Client: What is the target, and where does the binder sit?

Consultant: It is muscle fatty acid-binding protein from Entomobryomorpha. The site spans a helix and the neighbouring strands and loops. All structures and binding outcomes here are computed predictions, not measurements.

Client: Here is the target sequence: MAIVQGKYELVDSRLYDEFLKSVGAGMIERDLAWKSKPFMEYVHDHDGKWKQRTIAGVKNSEINFVPGEEFEEEFLGRKLKSKITLEGNRLIHKQRIGPVEATVTREFNGSEMVSFFQVGDTVATRVFRKIA

And the starting design, a 72-residue minibinder: MLSKEERKIIKENMKFFLEYIDEAREKFEKEREENPDDPEIKKILKESMEELERVEKTYMKGFYELLNKDDE

Structure prediction before any mutation:
């Protein structure tokens, strides 16, 4: 729980364009993603609610979630049903994006957060350094 | 709560984004005018313009929601 809270900046990204292609992102969205370095923040509220903020240059979002409870979010202009579960030091975020299901696993170790983006046979990795 | 510095960066990114959208729209419109009889180019440009409009709407919503939540 406490290991998750904080602010994280992107320091490495591998195969993320392939992930975006696989989930249906178009040329413009992929170009903007290439030009972006996301900053992420996690905040734990008193009543078990979490906020995940993504400030990715131009694609910004805030997700309010309770681990284990389904919620709605927007991805690539589509509304989707999602769930985030907490397993030890990992947040597991499952998203149904049209005909496919993507799983984003974020592992926290106190100094870094490593995100694994999985859809079909594609696995992309993004590494974030904790800055606060 | 967003810091004063974070709010400034978000607003600067919004300006960059709007300029990106305007420049992309101009380039697509110019290419369409230069290739009026090529059906493959027309299809690609139509799809690109539709994506551009969707991206503009979606990403601007993200900017406004992020900035406006701090006013609550």
């Amino acid at each position: 729980m406490a290991i998750v809270q904080g602010k994280y900046e992107l320091v490495d990204s591998r195969l993320y364009d392939e992930f975006l292609k696989s989930v249906g992102a178009g040329m413009i969205e992929r170009d903007l993603a290439w030009k972006s370095k996301p900053f992420m923040e996690y905040v734990h509220d008193h009543d078990g609610k979490w906020k995940q903020r993504t400030i990715a240059g131009v694609k910004n979002s805030e997700i309010n979630f309770v681990p284990g409870e389904e919620f709605e979010e927007e991805f690539l202009g589509r509304k989707l049903k999602s769930k985030i579960t907490l397993e030890g030091n990992r947040l597991i975020h499952k998203q149904r994006i049209g005909p496919v299901e993507a799983t984003v696993t974020r592992e926290f170790n106190g100094s870094e957060m490593v995100s694994f983006f999985q859809v079909g046979d594609t696995v992309a990795t993004r590494v974030f350094r904790k800055i606060a | 709560m967003l810091s004063k510095e974070e709010r400034k960066i978000i607003k600067e990114n919004m300006k960059f984004f709007l300029e990106y959208i305007d420049e992309a729209r101009e380039k697509f419109e110019k290419e369409r005018e230069e290739n009026p009889d090529d059906p493959e180019i027309k299809k690609i440009l139509k799809e690109s313009m539709e994506e551009l409009e969707r991206v503009e709407k979606t990403y601007m919503k993200g900017f406004y929601e992020l900035l406006n939540k701090d006013d609550e």

What would you expect from tyrosine in place of the binder's Glu51?

Consultant: Expect much weaker binding. Glu51, in the binder's second helix, hydrogen-bonds to the backbone of target Met27, Ile28 and Glu29. A carboxylate suits the exposed amides at the start of a helix, and tyrosine probably cannot replace it. The variant has no reliable pose, and the starting design remains the running best.

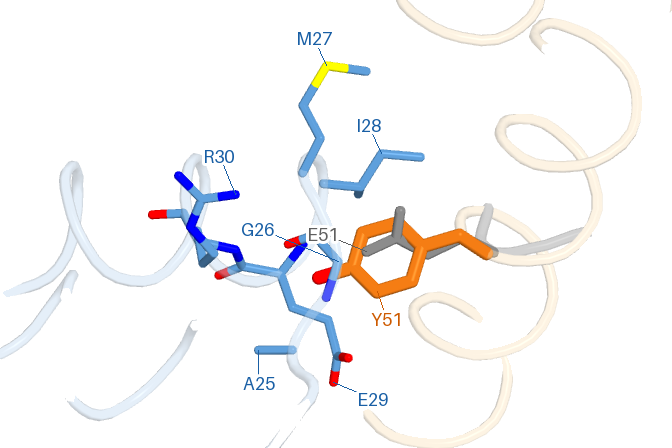
Tyrosine (orange) in place of Glu51 (gray), overlaid on the earlier pose, with target Met27, Ile28 and Glu29 in blue. The close-ups each come from a single predicted structure, whose polar contacts are dashed; the text counts only contacts that most of the models share.

Client: Does glutamine in place of Tyr59, with asparagine in place of Gly62, make a stronger binder?

Consultant: No, it is predicted to be much weaker. Tyr59, in the second helix, rests against target Leu32, Val58 and Lys59, whereas glutamine only grazes the target. Asn62 gains a hydrogen bond to the backbone of target Asn60, but binder Phe16 and Phe63 both leave target Val58.

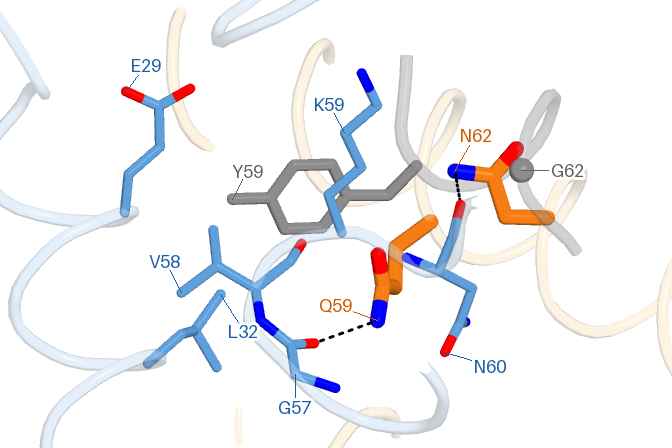
Glutamine in place of Tyr59 and asparagine in place of Gly62, with target Val58, Lys59 and Asn60.

Client: Should glutamine in place of Tyr59 alone count as a gain?

Consultant: No, it loses predicted binding, though less than the pair. Glutamine hydrogen-bonds to target Val58 and Asn60 but gives up the packing against Leu32 and Lys59. Polar bonds apparently do not repay the loss of the ring.

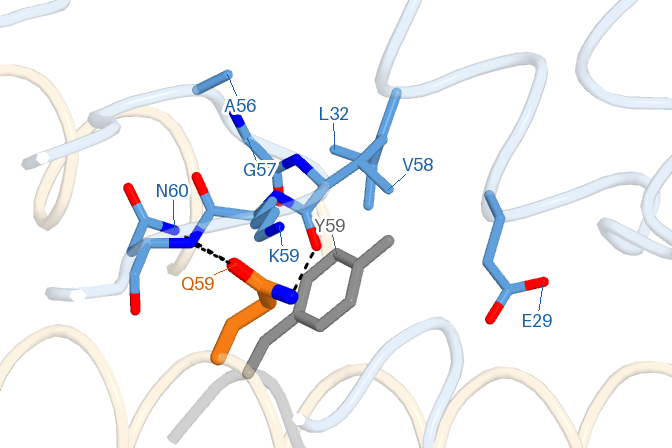
Glutamine in place of Tyr59, with target Leu32, Val58 and Asn60.

Client: How does phenylalanine in place of Tyr20 compare with the running best?

Consultant: It binds more weakly in the model. Tyr20, in the first helix, hydrogen-bonds to target Asp31. Phenylalanine packs more broadly, against target Ile28, Asp31, Leu32 and Lys35, but lacks that bond. Binder Asn13 and Phe16 also lose target Gly57 and Val58, and either loss could matter.

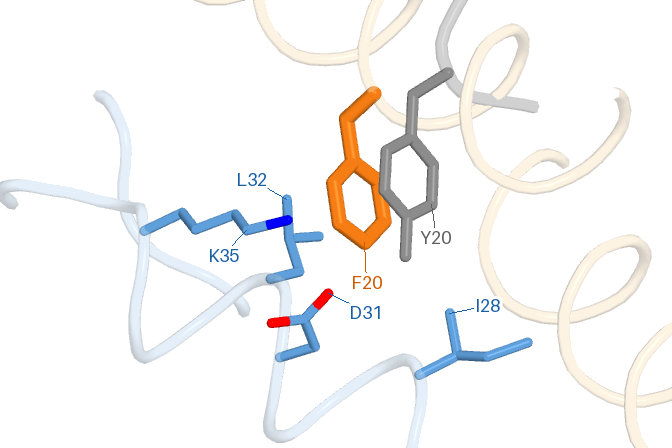
Phenylalanine in place of Tyr20, with target Ile28, Asp31, Leu32 and Lys35.

Client: Suppose I introduce threonine in place of Leu52 and tyrosine in place of Phe63. What happens?

Consultant: Predicted binding decreases. Both second-helix positions give up hydrophobic contact: Thr52 hardly reaches target Ile28, which leucine covers, and Tyr63 keeps target Asn60 but loses Val58. This step cannot separate their effects.

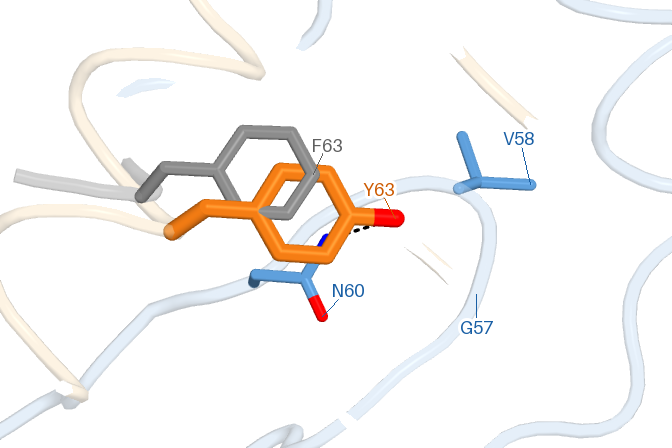
Tyrosine in place of Phe63, with target Val58 and Asn60.

Client: What would you expect from aspartate in place of Ile10, with leucine in place of Phe17?

Consultant: Expect far weaker binding, with no dependable pose. In the first helix, Phe17 lies against target Leu32 and Val58, and Ile10 brushes target Ile55. Shrinking the former or putting a charge near that isoleucine could each be costly.

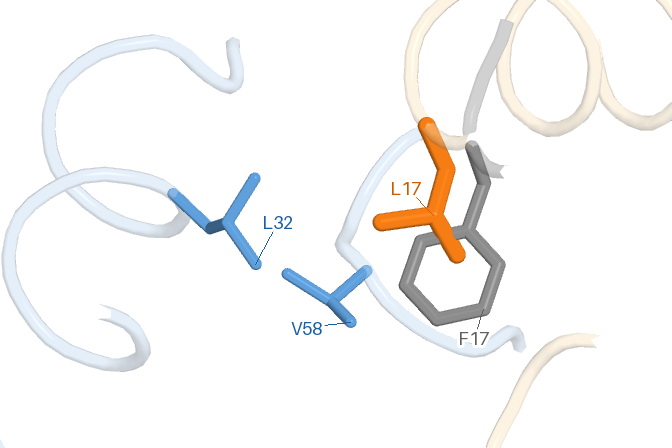
Leucine in place of Phe17, with target Leu32 and Val58.

Client: Is the variant with leucine in place of Asn13 and glutamine in place of Arg54 stronger?

Consultant: No, it is predicted to be much weaker, and its placement is uncertain. Leucine's side chain cannot make Asn13's hydrogen bond to the backbone of target Gly57. Arg54, in the second helix, only skims target Leu76, but its substitution may contribute too.

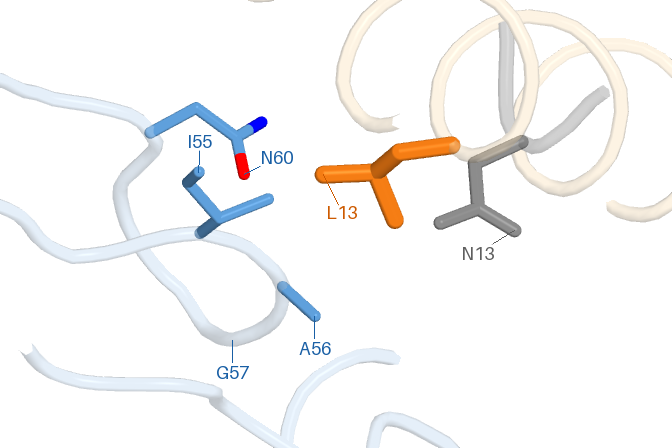
Leucine in place of Asn13, with target Ile55, Ala56 and Gly57.

Client: Should serine in place of Val55 be considered a gain?

Consultant: No, the computed loss is large. Val55, in the second helix, nestles against target Ile28 and Glu29. Small, polar serine probably leaves that patch poorly covered, and no convincing pose emerges.

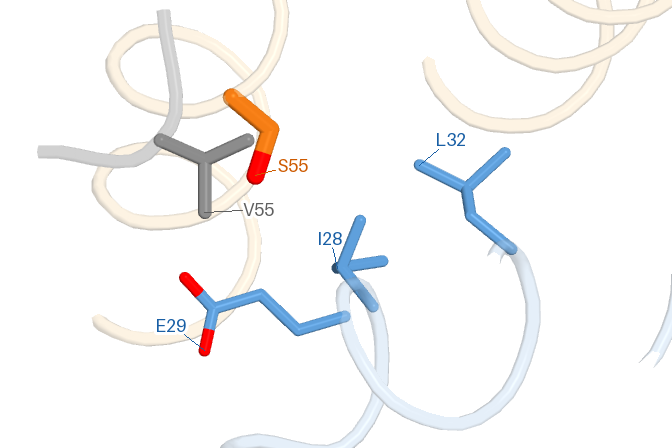
Serine in place of Val55, with target Ile28, Glu29 and Leu32.

Client: Describe how the variant with leucine in place of Phe16 binds.

Consultant: More weakly than the running best, by prediction. Phe16 reaches from the first helix to target Val58. Leucine makes no lasting contact, perhaps because it is too short.

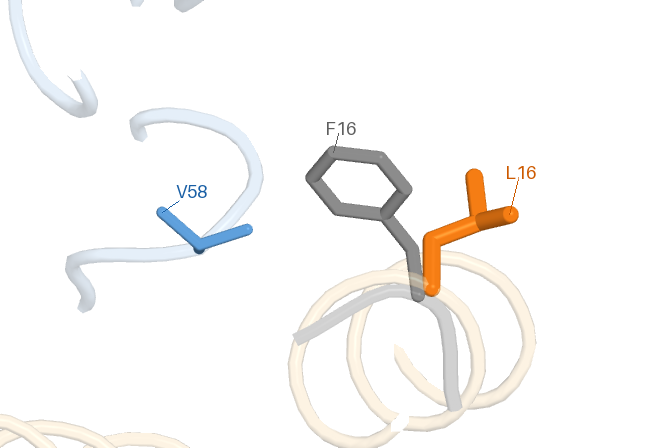
Leucine in place of Phe16, with target Val58.

Client: If I introduce leucine in place of Tyr20, what happens?

Consultant: Predicted binding decreases sharply, and the pose becomes unreliable. Leucine has neither the hydroxyl that bonds to target Asp31 nor the ring that meets Leu32. Since phenylalanine costs less, the ring itself seems to matter.

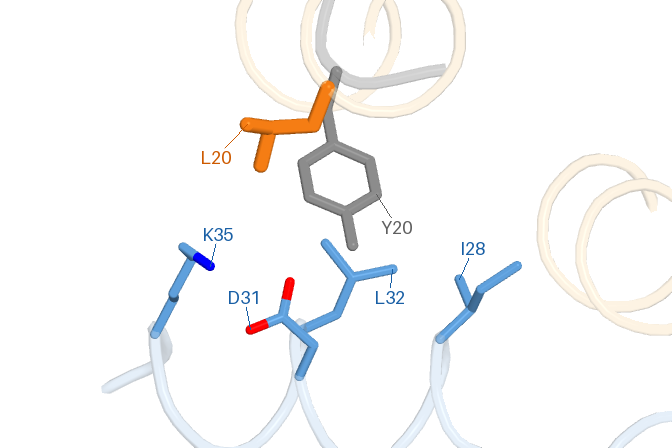
Leucine in place of Tyr20, overlaid on the earlier pose, with target Asp31 and Leu32.

Client: What would you expect from leucine in place of Tyr59?

Consultant: Expect weaker binding. Leucine only brushes target Leu32, Val58 and Lys59, where tyrosine sits snugly. Together with the glutamine result, this suggests the position needs a large ring's reach.

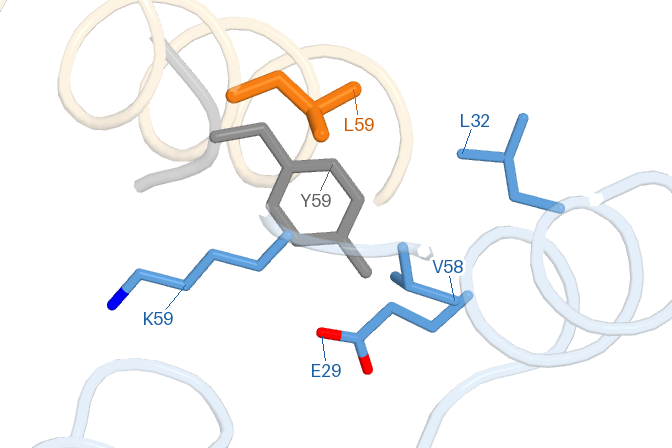
Leucine in place of Tyr59, with target Leu32, Val58 and Lys59.

Client: Does arginine in place of Glu51, with tyrosine in place of Lys61, make a stronger binder?

Consultant: No, a far weaker one in the model. Arginine turns a like-charge approach to target Glu29 into a salt bridge, but forfeits Glu51's backbone hydrogen bonds. Further along the second helix, Tyr61 loses lysine's salt bridge to target Glu74, and the pose shifts. Either substitution could be responsible.

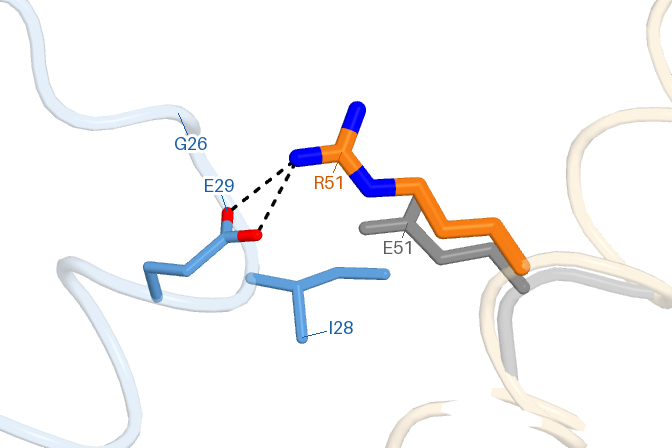
Arginine in place of Glu51, with the old binder overlaid on the new pose beside target Ile28 and Glu29.

Client: Is lysine in place of Val55 a gain?

Consultant: No, it loses predicted binding. Lysine keeps valine's contacts with target Ile28 and Glu29 and adds a salt bridge to the latter. However, the binder shifts, and its Asn13 and Phe16 leave target Gly57 and Val58. Compact valine seems to fit better.

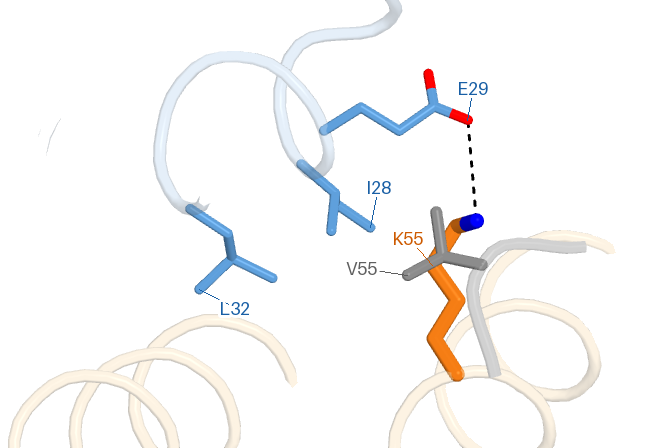
Lysine in place of Val55, with target Ile28 and Glu29.

Client: How does tyrosine in place of Phe17 compare with the running best?

Consultant: It is predicted to bind more weakly. The ring stays on target Leu32 and gains a hydrogen bond to the backbone of Gly57, but loses Val58. Binder Asn13 loses its own bond to Gly57, so the hydroxyl may merely displace an existing partner.

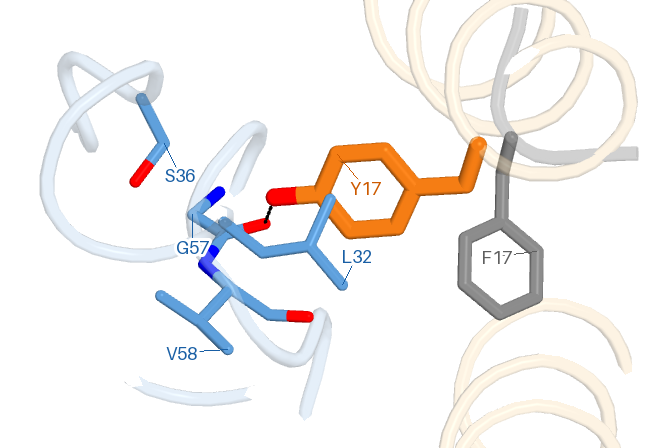
Tyrosine in place of Phe17, with target Leu32, Gly57 and Val58.

Client: Suppose I introduce threonine in place of Glu6. What happens?

Consultant: Predicted binding increases greatly, and this becomes the running best. Glu6, early in the first helix, forms a salt bridge with target Lys7. Threonine instead settles against target Phe39 and Glu41, hydrogen-bonding to Glu41. Binder Ser3 and Glu5 take over Lys7, and Leu2 meets target Arg53. A short, neutral side chain probably suits these strands better, enough to outweigh Asn13 and Phe16 leaving target Gly57 and Val58.

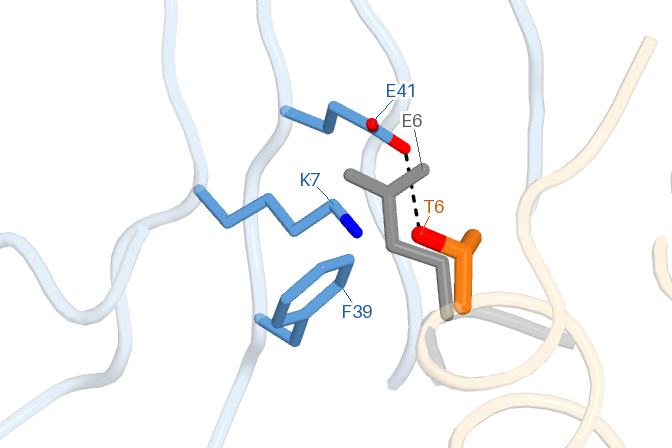
Threonine in place of Glu6, with the old binder overlaid on the new pose beside target Lys7, Phe39 and Glu41.

Client: Keeping Thr6, what would you expect from serine in place of Met1 and phenylalanine in place of Tyr20?

Consultant: Expect stronger binding, and both substitutions carry forward. The binder's first residue only grazes target Arg53 either way. Phe20 gives up the hydrogen bond to target Asp31, keeps its packing and adds Ile28, while binder Tyr59 trades target Leu32 for hydrogen bonds to Glu29 and Asn60. Phe20 alone hurts the starting design, so its effect may depend on Thr6, but this step does not separate it from Ser1.

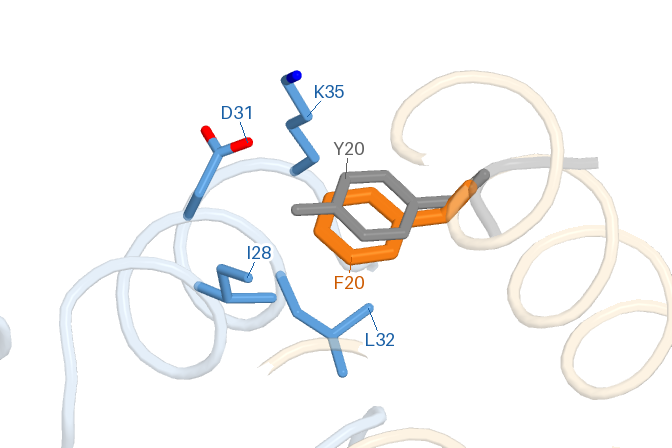
Phenylalanine in place of Tyr20, with target Ile28, Asp31, Leu32 and Lys35.

Client: Which design is best overall?

Consultant: The one with Ser1, Thr6 and Phe20, predicted to bind far better than the start, with a confidently modelled interface: SLSKETRKIIKENMKFFLEFIDEAREKFEKEREENPDDPEIKKILKESMEELERVEKTYMKGFYELLNKDDE

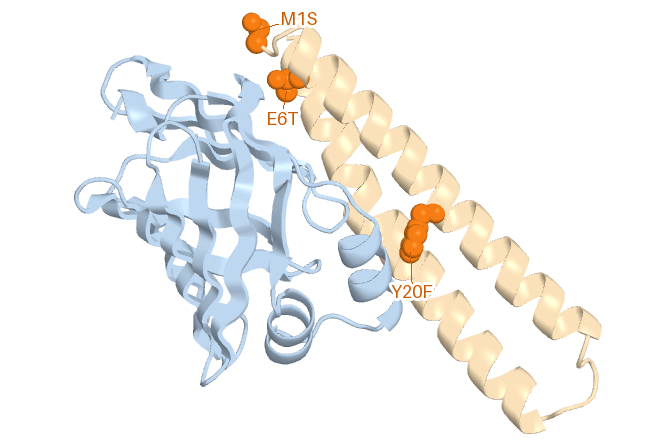
The final complex, with the target pale blue, the binder pale orange and side chains that differ from the start as orange spheres.

Client: What does this target want from a binder?

Consultant: The predictions favor a short, neutral hydrogen-bonding residue at binder position 6, against target Phe39 and Glu41. They favor aromatic rings at binder positions 16, 17, 20 and 59, around target Leu32, Lys35 and Val58, with the choice of ring at 20 apparently depending on context. Target Ile28 is best served by the binder's hydrophobic Leu52 and Val55, alongside Glu51. The best design also keeps binder Phe63 and Leu66 on target Asn60, and salt bridges from binder Lys61 and Lys69 to target Glu74 and Glu62.

They argue against trimming the rings to leucine, adding a hydroxyl at 17, or putting serine or lysine at 55 or tyrosine at 51. A new hydrogen bond or salt bridge alone is no assurance of better predicted binding.